# Recognition of a DksA/TraR zinc finger protein by a minibinder

The target, a zinc finger DksA/TraR C4-type domain-containing protein from the Terrabacteria group: MSSEENEMLDSQFIEHNKQKLHEEQARLLQDMALFKESLKSEVDIDIEEGDPEIIEREKSATILETLEVKLAAIEHALKITDAGQYGICERCGAEIPRERLEVKPEATLCIKCQADVERMLRRGQSPQRTRWHFPEE

The starting three-helix binder: SSKVEREIKRRFYILMRRLKRAVPLNPLDKVKVARYLGIKMLEITKEIAKKHGLPPKKYRKLVEKMYRKYAKELAKINQ

The site spans the target helix bearing Glu65, Val69 and His76, another bearing Leu121, and a loop carrying Trp132 and Phe134. All structures and binding effects here are computed, not measured. Mutated residues belong to the binder, their partners to the target. Each variant is compared with the template, the best design so far.

## p.Leu28Gln and p.Lys57Ser

Loop residue Leu28 rests on target Val69 and Lys70; Lys57 grazes Phe134. The variant is predicted to lose affinity. Ser57 still grazes Phe134, but Gln28 finds no lasting partner, suggesting a lost hydrophobic anchor.

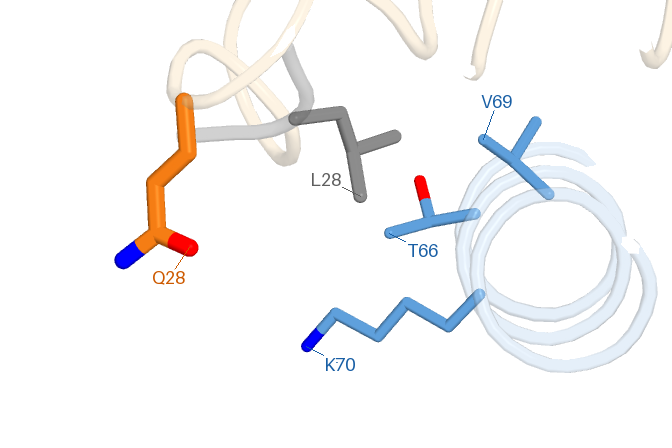
Mutation p.Leu28Gln, old side chain gray and new orange, with target Val69 and Lys70 in blue. Here and below, any dashes link polar atoms that lie close in one sampled model; the text follows the consensus of the predictions, so the two can differ.

## p.Asp29Leu and p.Arg35Leu

Loop residue Asp29 brushes target Lys104 and Gln114; Arg35, in helix 2, contacts His76 and pairs with Glu90. The modelled complex binds far less tightly than the template's. No reliable pose emerges, perhaps because leucines suit these polar surroundings poorly.

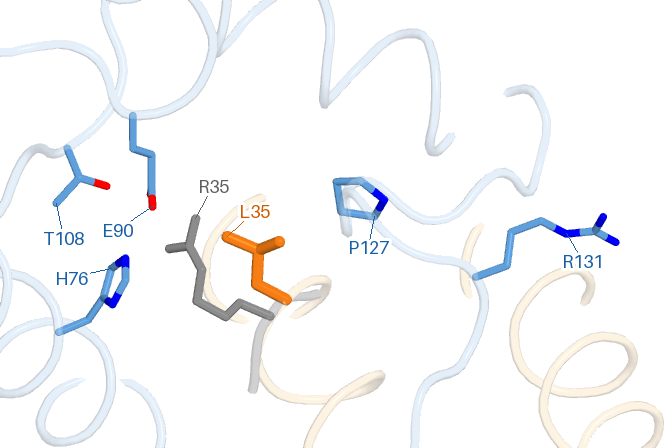
Mutation p.Arg35Leu with target His76 and Glu90.

## p.Leu19Gln, p.Glu64Pro and p.Arg68Gln

Leu19 meets target Glu65, while Glu64 and Arg68 meet Trp132 and Gly124, respectively. Set against the template, this variant is a far weaker predicted binder. Its placement is uncertain; proline may disrupt helix 3, though its effect is not isolated.

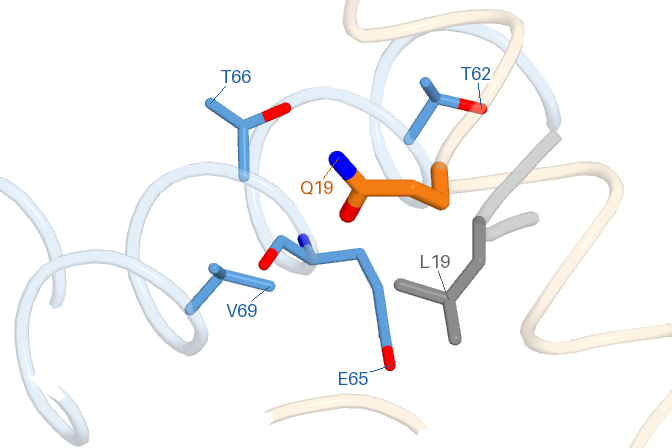
Mutation p.Leu19Gln, overlaid on the earlier pose, with target Glu65.

## p.Gly38Met and p.Val63Leu

Gly38 in helix 2 skims target Trp132, against which Val63 in helix 3 rests. Should both mutations be made, recognition is expected to deteriorate sharply. No dependable pose results; the added bulk may crowd out the tryptophan.

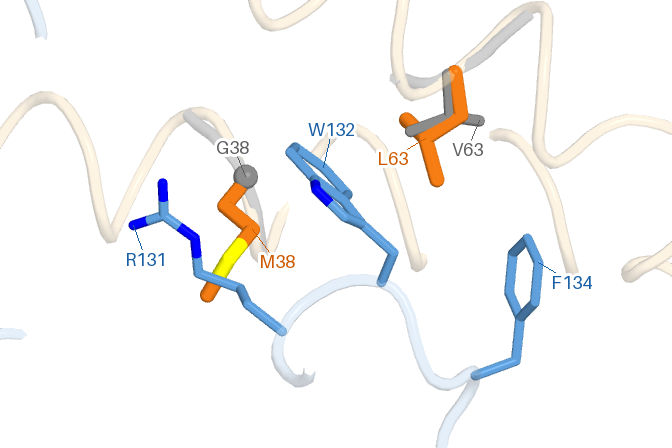
Mutations p.Gly38Met and p.Val63Leu, overlaid on the earlier pose, with target Trp132 and Phe134.

## p.Arg35Tyr and p.Lys57Gln

Arg35 touches target His76 and forms a salt bridge with Glu90; Lys57 grazes Phe134. The variant gains predicted affinity and becomes the template. Tyr35 lies against Ala72 and His76, hydrogen-bonding to the latter, while Gln57 settles on Phe134. A ring with a polar tip plausibly repays the lost bridge, although either mutation could contribute.

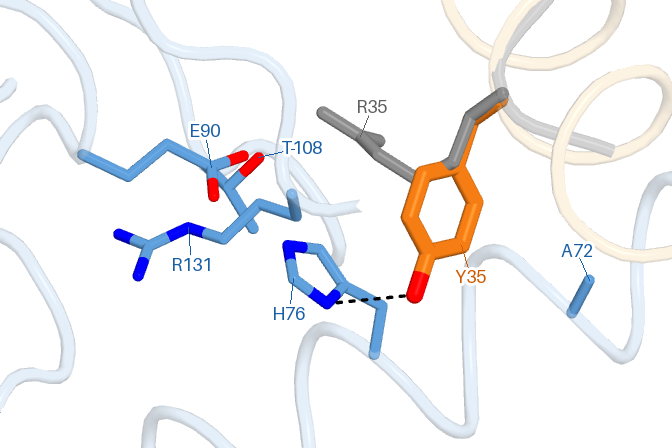
Mutation p.Arg35Tyr with target Ala72, His76 and Glu90.

## p.Arg21Val and p.Tyr36Asn

Arg21, in helix 1, pairs with target Glu58 and touches Thr62. Tyr36, in helix 2, hydrogen-bonds to Glu65 and Glu68 and covers Val69 and Ala72. The complex is computed to bind less tightly than the template's. Val21 retains Thr62, and Asn36 retains Val69 and Ala72. The lost polar contacts apparently outweigh new salt bridges from binder Lys40.

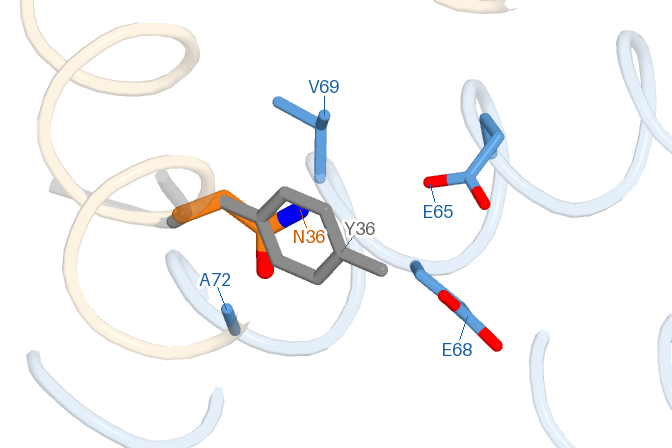
Mutation p.Tyr36Asn with target Glu65, Glu68, Val69 and Ala72.

## p.Lys32Asp and p.Ala71Ser

Lys32, in helix 2, touches target Ala73 and pairs with Glu106; Ala71 skims Leu121. Compared with the template, the variant is a stronger predicted binder and replaces it. Asp32 bridges to Lys104 and Arg131, probably offsetting repulsion from Glu106, and binder Tyr35 now reaches Arg131 and Trp132. Ser71 remains marginal, so the charge reversal is the likelier cause.

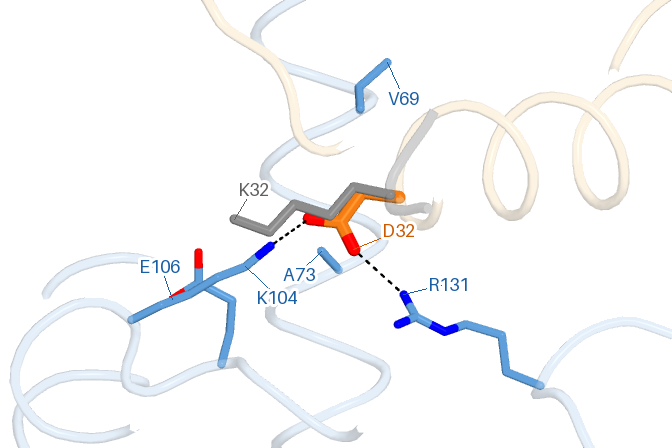
Mutation p.Lys32Asp with target Lys104, Glu106 and Arg131.

## p.Tyr67Gln and p.Ala75Glu

In helix 3, Tyr67 rests on target Trp132, and Ala75 on Leu121 and Arg122. Should both change, modelled recognition will deteriorate greatly. The binder shifts, with Gln67 grazing Phe134 and Glu75 meeting Gly124. Both polar replacements may undermine hydrophobic packing.

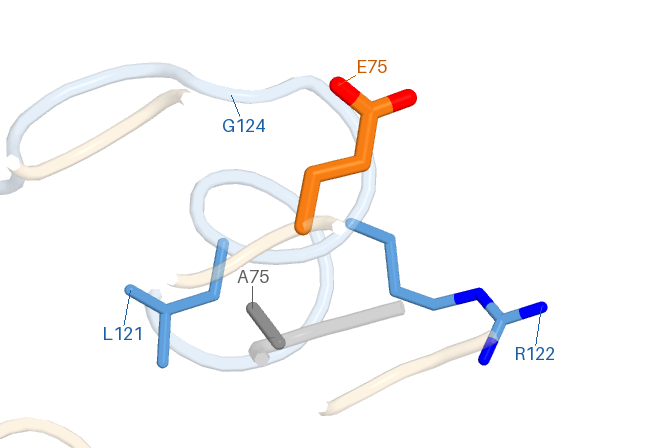
Mutation p.Ala75Glu, the old binder overlaid on the new pose, with target Leu121, Arg122 and Gly124.

## p.Ala22Tyr, p.Gln57Tyr and p.Arg60Trp

In this template Ala22 touches target Glu65, Gln57 hydrogen-bonds to the Glu137 backbone, and Arg60 lies on Phe134. The variant suffers a large predicted loss of affinity. It cannot be placed reliably, possibly because the new rings do not all fit.

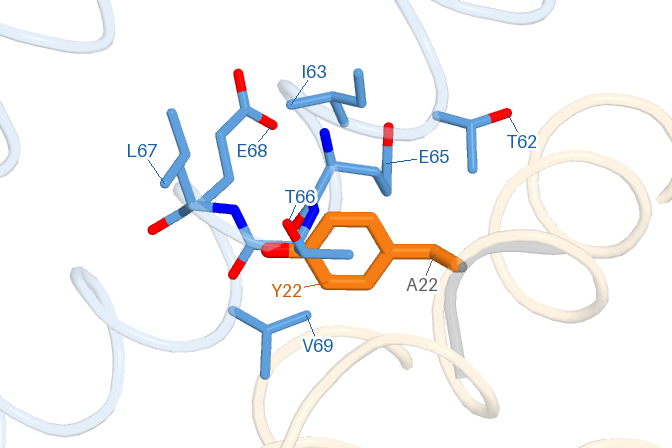
Mutation p.Ala22Tyr, overlaid on the earlier pose, with target Glu65, Thr66 and Val69.

## p.Ala22Met, p.Ala75Phe and p.Asn78Lys

Ala22, in helix 1, meets target Glu65; Ala75 meets Leu121 and Arg122; Asn78 has no stable partner. The modelled complex binds more tightly, making this variant the template. Met22 spreads across Thr62, Glu65, Thr66 and Val69, Phe75 adds Glu118, and Lys78 stays free. Broader packing may help, but no mutation earns sole credit.

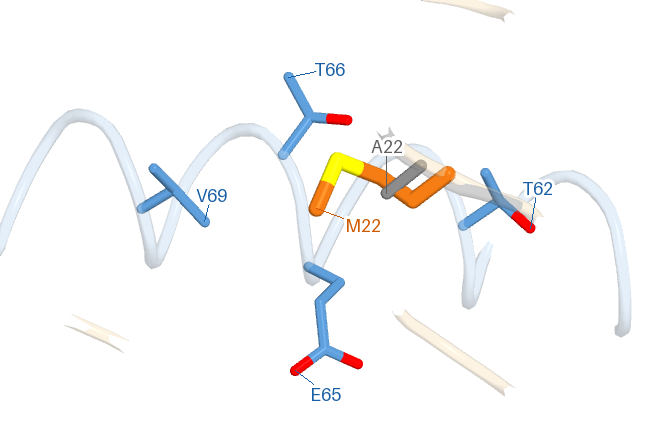
Mutation p.Ala22Met with target Thr62, Glu65, Thr66 and Val69.

## p.Asp32Leu and p.Gly38Phe

Asp32 pairs with target Lys104 and Arg131, and the Gly38 backbone hydrogen-bonds to Trp132. Set against the template, the variant is a weaker predicted binder. Leu32 keeps only Ala73, while Phe38 leans on Trp132 and His133. This packing seemingly cannot replace the salt bridges and backbone bond.

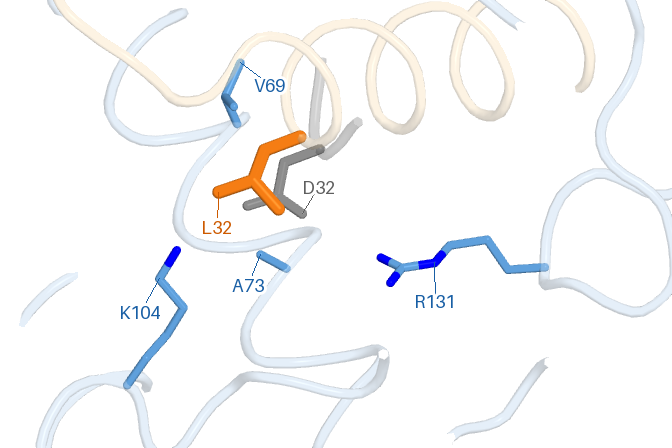
Mutation p.Asp32Leu with target Ala73, Lys104 and Arg131.

## p.Arg18Leu and p.Leu42Phe

Arg18, in helix 1, pairs with target Glu65; Leu42, in helix 2, contacts Phe134 and Pro135. Should both mutations be made, predicted recognition will continue essentially unaltered, so the template stays. Both replacements pack against the same partners, suggesting that this salt bridge is dispensable.

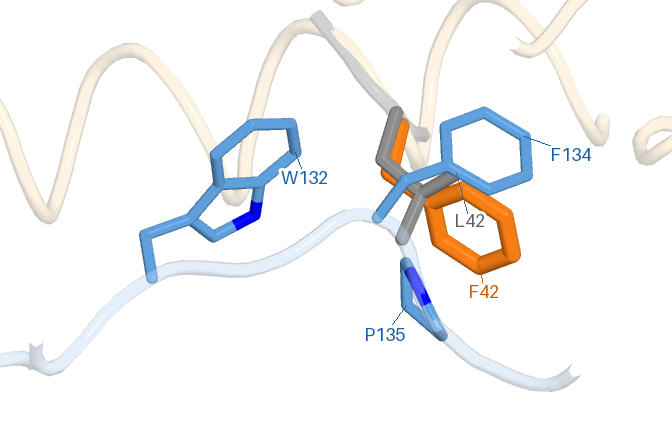
Mutation p.Leu42Phe with target Phe134 and Pro135.

## p.Leu28Phe, p.Arg60Ala and p.Glu64Pro

Leu28 sits on target Thr66, Val69 and Lys70; Arg60 touches Phe134 and pairs with Glu136; Glu64 brushes Phe134. The variant loses much of its computed affinity. The binder docks differently: Phe28 is unengaged, Ala60 meets target Phe35, and Pro64 meets target Leu39 and Glu42. Lost anchors or a proline-distorted helix could be responsible.

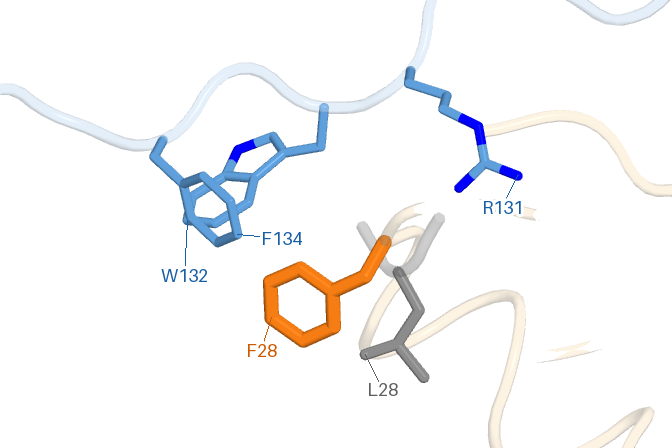
Mutation p.Leu28Phe, the old binder overlaid on the new pose, with target Arg131, Trp132 and Phe134.

## p.Met22Ala, p.Val63Ala and p.Phe75Ala

Met22 lies along the target helix around Thr66; Val63 touches Trp132 and Phe134; Phe75 covers Glu118, Leu121 and Arg122. The modelled complex binds about as tightly as that of the template, which is retained. Ala22 makes only glancing contact, Ala63 loses Trp132 and Ala75 loses Glu118. New salt bridges from binder Arg17 and Arg18 to Glu58 may compensate.

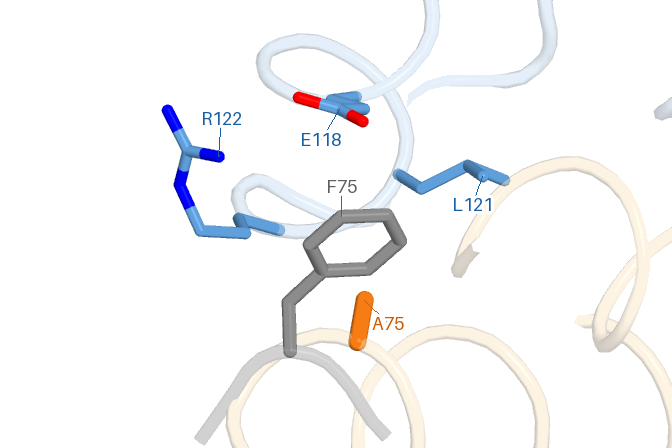
Mutation p.Phe75Ala with target Glu118, Leu121 and Arg122.

## p.Tyr67Ile, p.Arg68Lys and p.Phe75Tyr

Tyr67 spans target Leu121 and Trp132, Arg68 meets Gly124 and Gln125, and Phe75 covers the Leu121 patch. Relative to the template, the variant is a far weaker predicted binder. Ile67 loses Leu121 and Lys68 loses Gln125, while Tyr75 keeps its partners. Removing the ring at 67 may matter, but these modest changes hardly explain so large a drop.

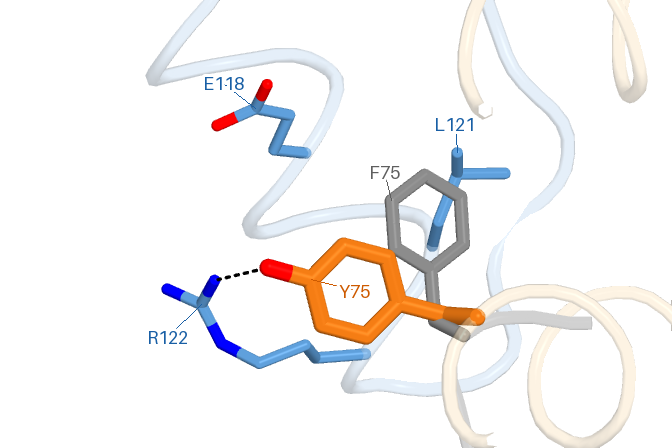
Mutation p.Phe75Tyr with target Glu118, Leu121 and Arg122.

## p.Tyr36Met and p.Phe75Trp

Tyr36 hydrogen-bonds to target Glu65 and Glu68; Phe75 rests on Glu118, Leu121 and Arg122. Should both be replaced, recognition is predicted to deteriorate. Trp75 preserves its contacts, whereas Met36 touches Glu68, Val69 and Ala72 without hydrogen bonds, pointing to the missing hydroxyl.

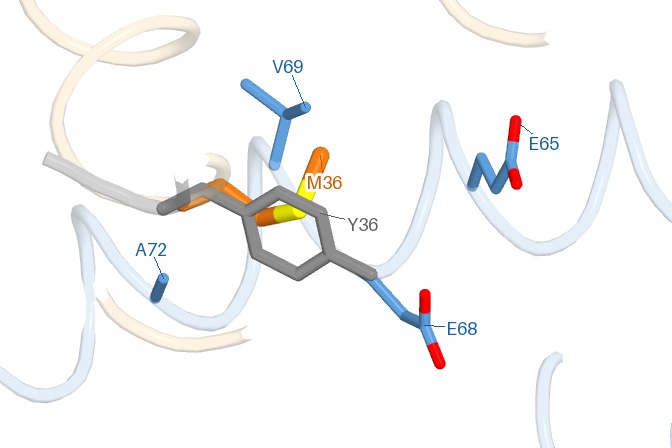
Mutation p.Tyr36Met with target Glu65, Glu68, Val69 and Ala72.

## What the target asks of a binder

The best design combines p.Ala22Met, p.Lys32Asp, p.Arg35Tyr, p.Lys57Gln, p.Ala71Ser, p.Ala75Phe and p.Asn78Lys. Its interface is confidently modelled, and its predicted binding is far better than the starting design's.

Its sequence: SSKVEREIKRRFYILMRRLKRMVPLNPLDKVDVAYYLGIKMLEITKEIAKKHGLPPQKYRKLVEKMYRKYSKELFKIKQ

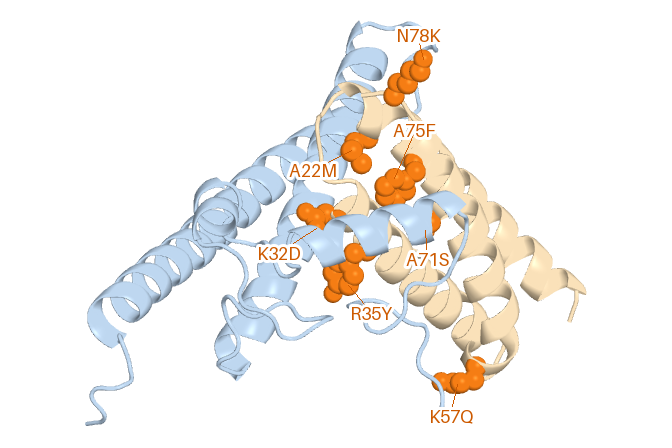
The final complex, target pale blue and binder pale orange, with changed side chains as orange spheres.

The predictions favor binder tyrosines at 35, against target His76; at 36, bonding to Glu65 and Glu68; and at 67, spanning Leu121 and Trp132. They also favor aspartate at 32, facing Lys104 and Arg131, and leucine at 28, over Val69. Binder Met22 and Phe75 extend the packing but appear replaceable, and position 42 accepts leucine or phenylalanine.

They disfavor proline within helix 3, added bulk at binder positions 38 and 63 beside target Trp132, and polar replacements at 28, 67 and 75. Because every variant combines mutations, each preference remains an inference.